# Mutations in a helical minibinder against glutathione S-transferase

A loop tryptophan is the lone aromatic residue at this site on glutathione S-transferase from Pseudomonadota. The site also takes in helices, part of a strand and a tail rich in proline and alanine.

Target sequence: MKLIGSLTSPYVRKVRVVMAEKKLDYQLELENVWSPDSQIQQFNPLGKVPCLIMEDGGALFDSRVIVEYLDTLSPVARLIPQSGRDRAAVKCWEAIADGMQDACVAIVRENARPEAQRSPDWIERQYSKIHAALRAMEDSLGENAHCMGVNYTLADIAVGCALSYLDLRFAALNWRHDHANLARLDEKLAARPSFMDTAPPPAA

Starting 72-residue minibinder: GEEEERRRERAEARELLLEAEALAYQHPGDREANEFYREYEKFVSLPREEKRRRFEEVRREFDELRERVRRR

Predicted starting complex, target first:
């Protein structure tokens, strides 16, 4: 399998962490989707990474579709409950983590515009979403070992990637100061080989 | 110590990665900026010793590229 991605995308990292946890082999193909020469639209009409190219040439996107597919490929480390409220809860954890990343990306994109064209109110709105997501995840995690309680799931992977993205792009936010439960989870996740091997830039 | 040196090396590599990405994003039609970002993403995945040996040259190449791109 070939994964089209970038090193800085937390959505790509979520897929790569799932691949590692499931012990799935893949080739990472780096693509700059900002370039007018990018060929990404041949596989994803929205021009976004990640995009998974399967061995038969079929393409899957976005990260949420990809991780659901990958979890079906091996019984090793089942990451998504098969049905019911637990499955919905894991997908809601993914949604809030991805949504926090969306707000981060919106700020990064706004700050890349000429200063005179930036909307401070829009940026403030995005920061308020980031803070709300952090508070909600902090409260929901509580003193649990993982997002869903005892079991390690896709919820933990999604949250871990989102928190690491804050370290990458939003270090001044100092999110750990007010979110001790998330900080404890993050420290545990960061020690996993799947997280160490996918950190931007890679540790090794 | 060795751990502090590794942290510093990773921080420098990360900083350049973000700077190269920003330049390519701000100038999407600029072939040099886009090519540098693509090649630098490959560079950060190289073995540590090769990165240590080449990083100063790669940083200098970027700084010169950034000056050229911003003057266009």
């Amino acid at each position: 399998m070939k994964l089209i991605g970038s090193l800085t995308s937390p959505y790509v990292r979520k897929v790569r962490v799932v691949m590692a946890e499931k012990k799935l082999d893949y080739q990472l193909e780096l693509e700059n989707v900002w370039s007018p020469d990018s060929q990404i639209q041949q596989f994803n009409p929205l021009g976004k990474v990640p995009c998974l190219i399967m061995e038969d040439g079929g393409a899957l996107f976005d990260s949420r579709v990809i991780v659901e597919y990958l979890d079906t490929l091996s019984p090793v480390a089942r990451l998504i409950p098969q049905s019911g409220r637990d499955r919905a809860a894991v997908k809601c954890w993914e949604a809030i983590a991805d949504g926090m990343q969306d707000a981060c990306v919106a700020i990064v994109r706004e700050n890349a515009r000429p200063e005179a064209q930036r909307s401070p109110d829009w940026i403030e709105r995005q920061y308020s979403k980031i803070h709300a997501a952090l508070r909600a995840m902090e409260d929901s995690l509580g003193e649990n070992a993982h997002c869903m309680g005892v079991n390690y799931t896709l919820a933990d992977i999604a949250v871990g990637c989102a928190l690491s993205y804050l370290d990458l792009r939003f270090a001044a936010l100092n999110w750990r100061h007010d979110h001790a439960n998330l900080a404890r989870l993050d420290e545990k996740l960061a020690a996993r080989p799947s997280f160490m091997d996918t950190a931007p830039p890679p540790a090794a | 110590g060795e751990e502090e040196e590794r942290r510093r090396e990773r921080a420098e590599a990360r900083e350049l990665l973000l700077e190269a990405e920003a330049l390519a994003y701000q100038h999407p039609g600029d072939r040099e900026a886009n090519e540098f970002y693509r090649e630098y993403e490959k560079f950060v995945s190289l073995p540590r010793e090769e990165k240590r040996r080449r990083f100063e040259e790669v940083r200098r190449e970027f700084d010169e590229l950034r000056e050229r791109v911003r003057r266009r």

All structures and binding effects described here are predicted, not measured. Each step mutates the incumbent, the best binder so far, and is compared with it.

## Step 1: R to Y at position 14

Binder R14, on helix 1, rests against target L168 and P201. Tyrosine is predicted to destabilize the complex greatly. No reliable binding arrangement emerges, perhaps because a rigid ring cannot follow the path of the flexible arginine.

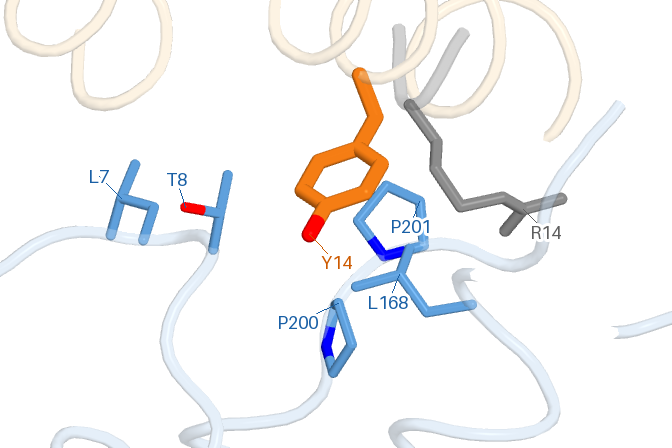
R to Y at position 14, with the old side chain gray, the new one orange and target residues, including L168 and P201, blue. The close-ups each come from a single predicted structure, whose polar contacts are dashed; the text goes by what most predictions agree on, which may be fewer bonds.

## Step 2: Q to M at position 26

Binder Q26, on helix 1, only grazes target A112. Methionine ranks worse. It reaches target A112 and R113, but binder R14 loses its packing against target P201, as does binder E21 against target T8. Those losses may outweigh the local gain.

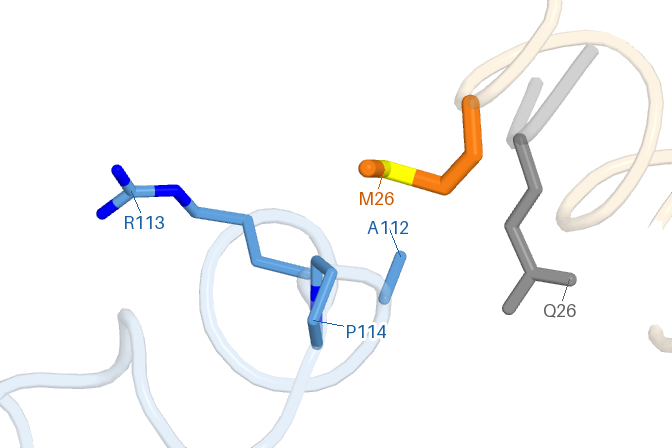
Q to M at position 26, beside target A112, R113 and P114.

## Step 3: R to T at position 31 and R to H at position 38

On binder helix 2, R31 forms a salt bridge with target D37, while R38 has no lasting partner. The calculation favors the pair, which enters the incumbent. T31 gives up the bridge, and H38 lies against target L30. That packing may explain the gain, though neither mutation is tested alone.

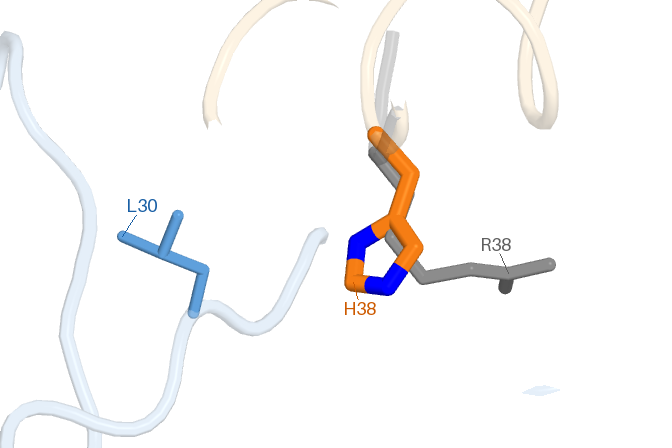
R to H at position 38, beside target L30.

## Step 4: E to D at position 41

Binder E41, on helix 2, hydrogen-bonds to the backbone of target L7 and leans on target L7 and L30. Aspartate is strongly disfavored, and the binder cannot be placed with confidence. The charge is unchanged, so the shorter reach is the likely problem.

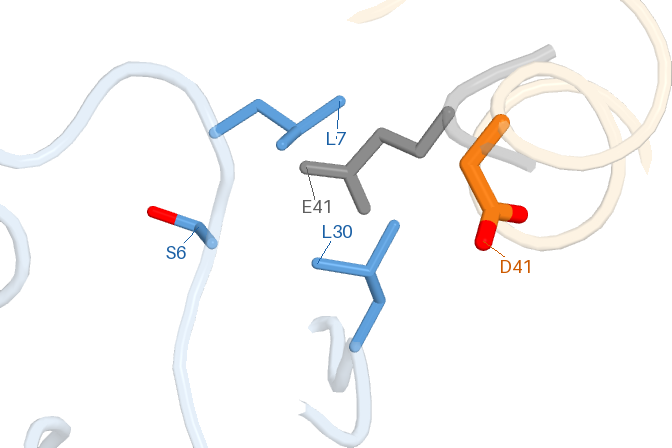
E to D at position 41, with target S6, L7 and L30.

## Step 5: E to A at position 21

On helix 1, binder E21 packs against and hydrogen-bonds to target T8, and forms a salt bridge with target R169. Alanine ranks far worse, with no dependable model of the complex. A methyl group can supply neither polar interaction, which probably explains the loss.

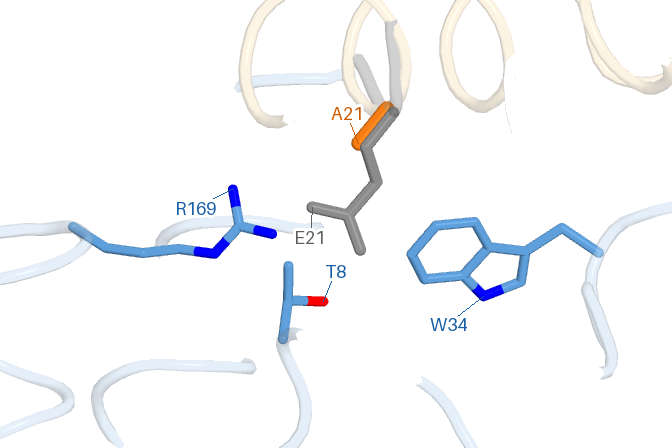
E to A at position 21, laid onto the earlier design's pose near target T8, W34 and R169.

## Step 6: R to V at position 6 and V to Y at position 44

Both binder residues meet the target's tail: R6 on helix 1 brushes target A204, and V44 on helix 2 sits against target P201. Together the mutations are predicted to destabilize the complex severely, leaving its geometry uncertain. Tyrosine may crowd the tail, but either mutation could be responsible.

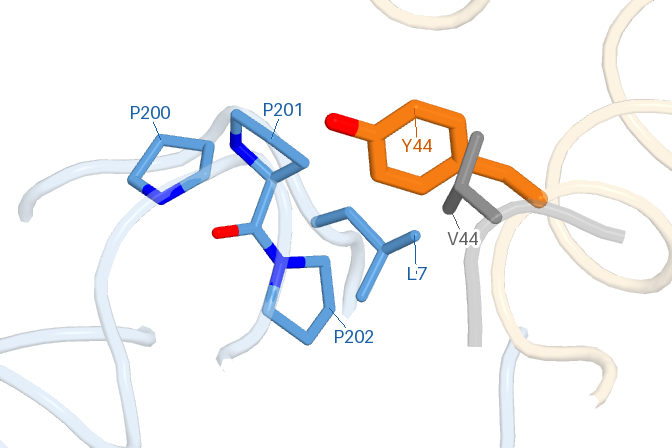
V to Y at position 44, with target L7 and P200 to P202.

## Step 7: L to H at position 18

Binder L18, on helix 1, nestles against target L168 and R169. The calculation strongly disfavors histidine and settles on no trustworthy arrangement. A polar ring plausibly suits the target's leucine and the hydrocarbon stem of its arginine poorly.

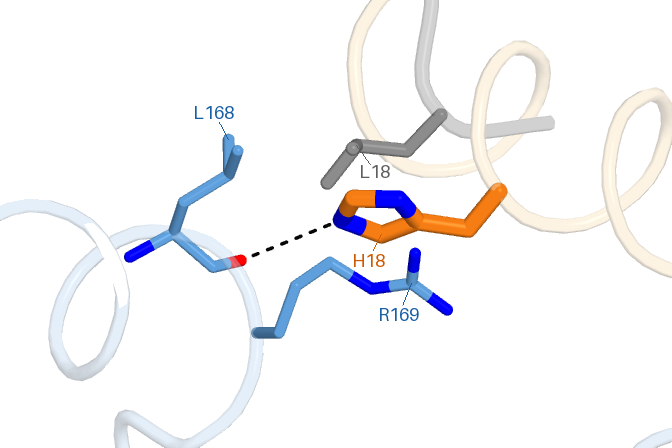
L to H at position 18, beside target L168 and R169.

## Step 8: P to S at position 28

P28, in a binder loop, lightly touches target W34, S35 and P36. The serine variant ranks worse. It still skims W34 and P36, while binder R10 loses contact with target A203. Proline's stiffness may help position the helices, although the contacts do not establish this.

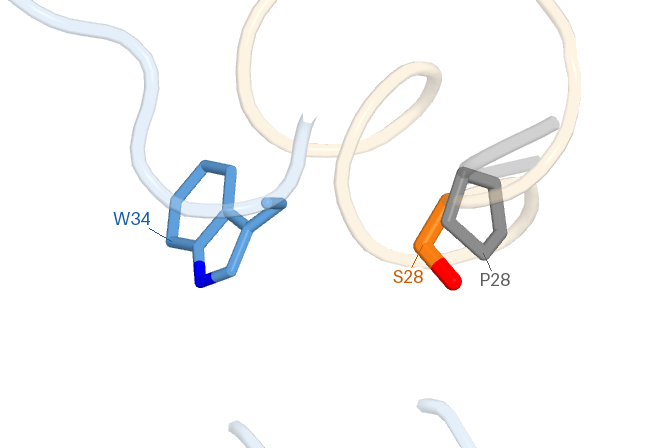
P to S at position 28, near target W34.

## Step 9: H to Y at position 38

Binder H38 rests on target L30. Tyrosine is disfavored by the calculation. It meets the same leucine, so the contacts leave the preference for histidine unexplained.

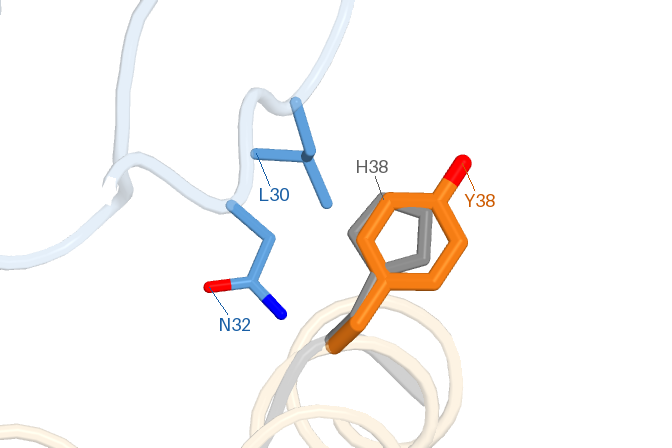
H to Y at position 38, with target L30 and N32.

## Step 10: E to W at position 21 and Y to W at position 25

Binder E21 links target T8 and R169, while Y25, a turn along helix 1, contacts target W34, R109 and A112. The double mutation ranks far worse and yields no credible placement. Given step 5, losing the glutamate could suffice, so the effect of W25 itself remains unknown.

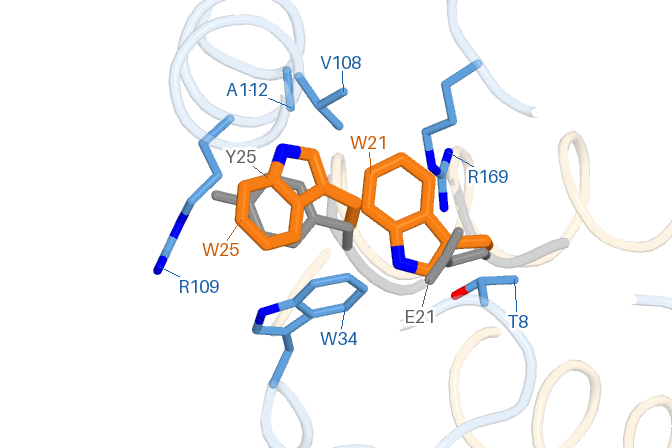
E to W at position 21 and Y to W at position 25, laid onto the earlier design's pose near target T8, W34, A112 and R169.

## Step 11: Y to L at position 25

Binder Y25, lying against target W34, R109 and A112, now changes alone. Leucine is predicted to stabilize the complex and is carried forward. It keeps W34 and A112 but releases R109. Elsewhere, binder R10 gains a hydrogen bond to the backbone of target A199, and binder V44 meets target P202. A more compact hydrophobic side chain may let the whole binder seat better.

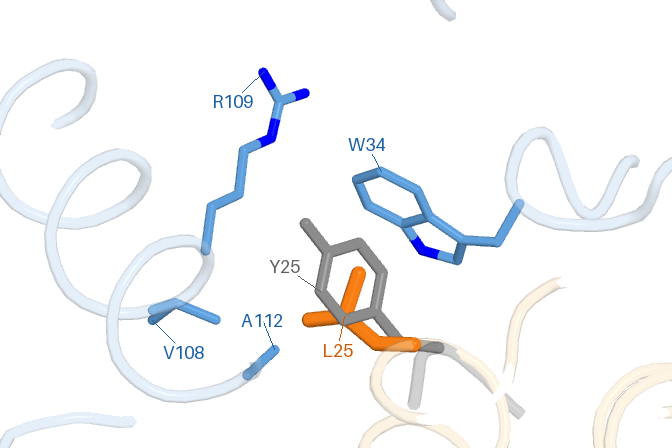
Y to L at position 25, among target W34, V108, R109 and A112.

## Step 12: R to W at position 10 and Y to F at position 37

Binder R10, on helix 1, hydrogen-bonds to the target backbone at A199 and P201 and packs against P201 and A203. Binder Y37, on helix 2, rests on target N32. The ranking is essentially unchanged, and the incumbent stays. W10 retains the bond and packing at P201, F37 only grazes N32, and binder L17 gains contact with P201. Tryptophan's ring NH may partly stand in for arginine as a donor.

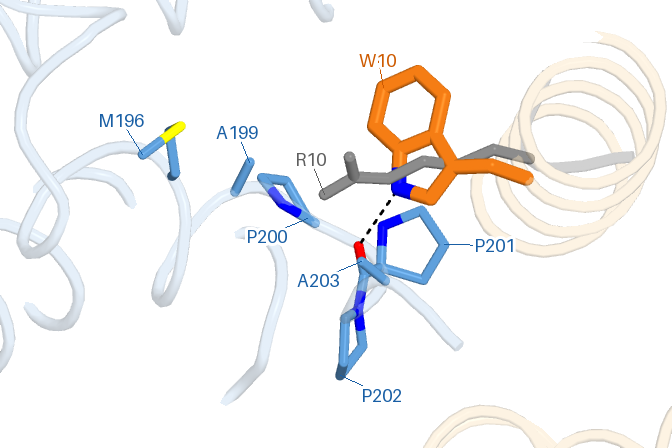
R to W at position 10, beside target M196 and A199 to A203.

## Step 13: A to D at position 22

Binder A22, on helix 1, makes no persistent contact with the target. Aspartate is strongly favored by the calculation and joins the incumbent. It forms a salt bridge with target R169, and binder L18 regains its packing against that residue. A second carboxylate beside binder E21 probably helps hold the positively charged side chain in place.

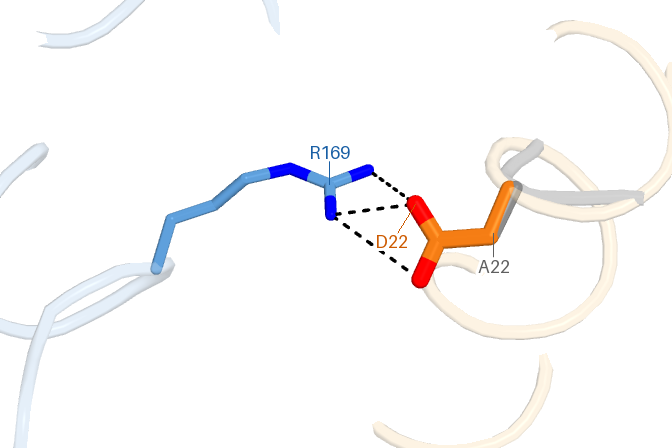
A to D at position 22, beside target R169.

## Step 14: Y to M at position 37

Binder Y37 leans on target N32. Methionine ranks about level and is not kept. It finds no steady partner, and binder N34 loses its hydrogen bond to N32 and its contact with target S35. New packing of binder H38 on target N32 and binder E41 on target S6 may compensate.

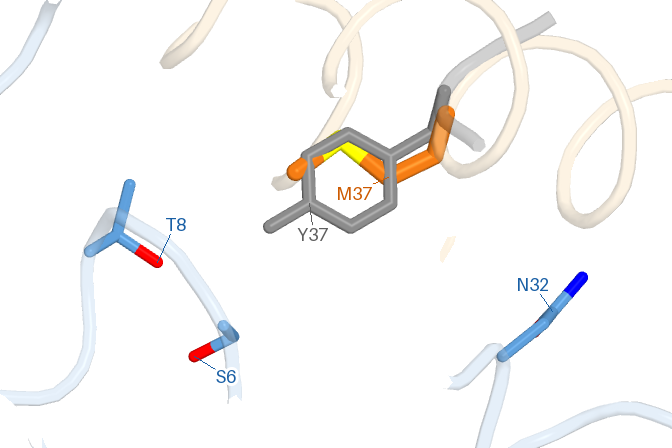
Y to M at position 37, with target S6, T8 and N32.

## Step 15: R to G at position 10

Binder R10 holds the target's tail at A199, P201 and A203. Glycine is predicted to destabilize the complex. It keeps none of these contacts, which likely accounts for the cost, and it may also loosen the helix.

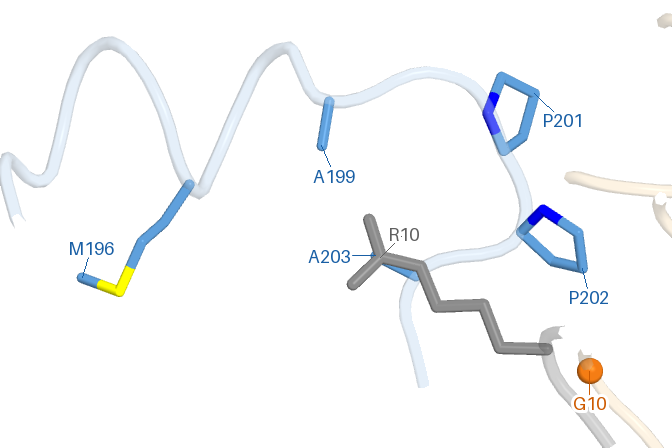
R to G at position 10, near target A199, P201 and A203.

## Step 16: L to V at position 17 and L to A at position 25

On helix 1, binder L17 touches target T8, and binder L25 now fits against target W34, V108 and A112. The pair ranks far worse. V17 still meets T8, but A25 keeps only W34, and binder R10 loses its hydrogen bonds to the tail and its packing on target P201. Binder N34 gains a backbone hydrogen bond with target N32, and binder E41 reaches target S6. Reduced hydrophobic bulk may shift the binder, though the two effects cannot be separated.

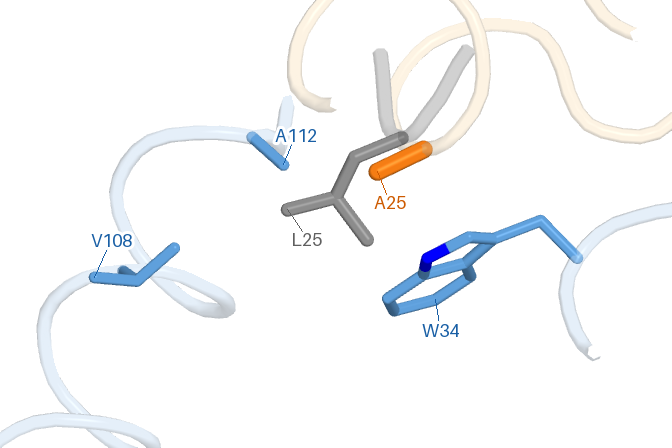
L to A at position 25, with target W34, V108 and A112.

## The design with T31, H38, L25 and D22

The best design is the incumbent from step 13, which ranks far better than the start. It carries R to T at position 31, R to H at position 38, Y to L at position 25 and A to D at position 22.

Final sequence: GEEEERRRERAEARELLLEAEDLALQHPGDTEANEFYHEYEKFVSLPREEKRRRFEEVRREFDELRERVRRR

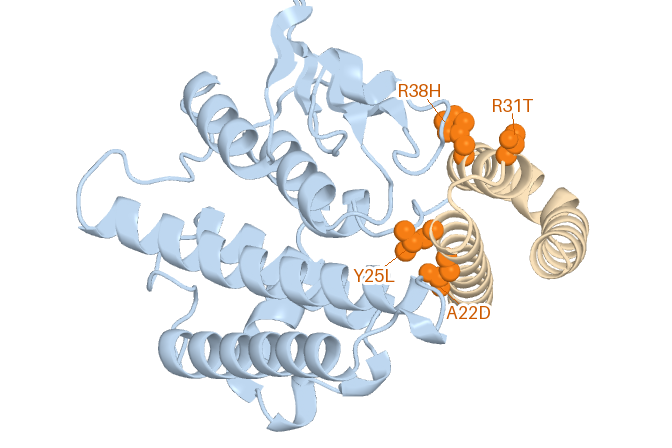
The whole final complex, with the target pale blue, the binder pale orange and side chains that differ from the start as orange spheres.

## What this target wants from a binder

The predictions favor surrounding target R169 with acidic side chains at binder positions 21 and 22 and a leucine at 18. They also prefer leucine at binder position 25 against target W34, V108 and A112, and arginine at 14 against target L168 and P201. Binder position 10 appears to need a side chain that can donate a hydrogen bond to the tail's backbone.

On binder helix 2, the calculation favors glutamate at 41, long enough to reach the backbone of target L7, and histidine at 38 against target L30, introduced together with threonine at 31. Position 37 looks tolerant.

The largest predicted penalties from single mutations come from removing the acid at 21, shortening it at 41, or placing histidine at 18 or tyrosine at 14. Methionine at 26, serine at 28, tyrosine at 38 and glycine at 10 cost less. The predictions also argue strongly against shrinking positions 17 and 25 together, and against pairing valine at 6 with tyrosine at 44.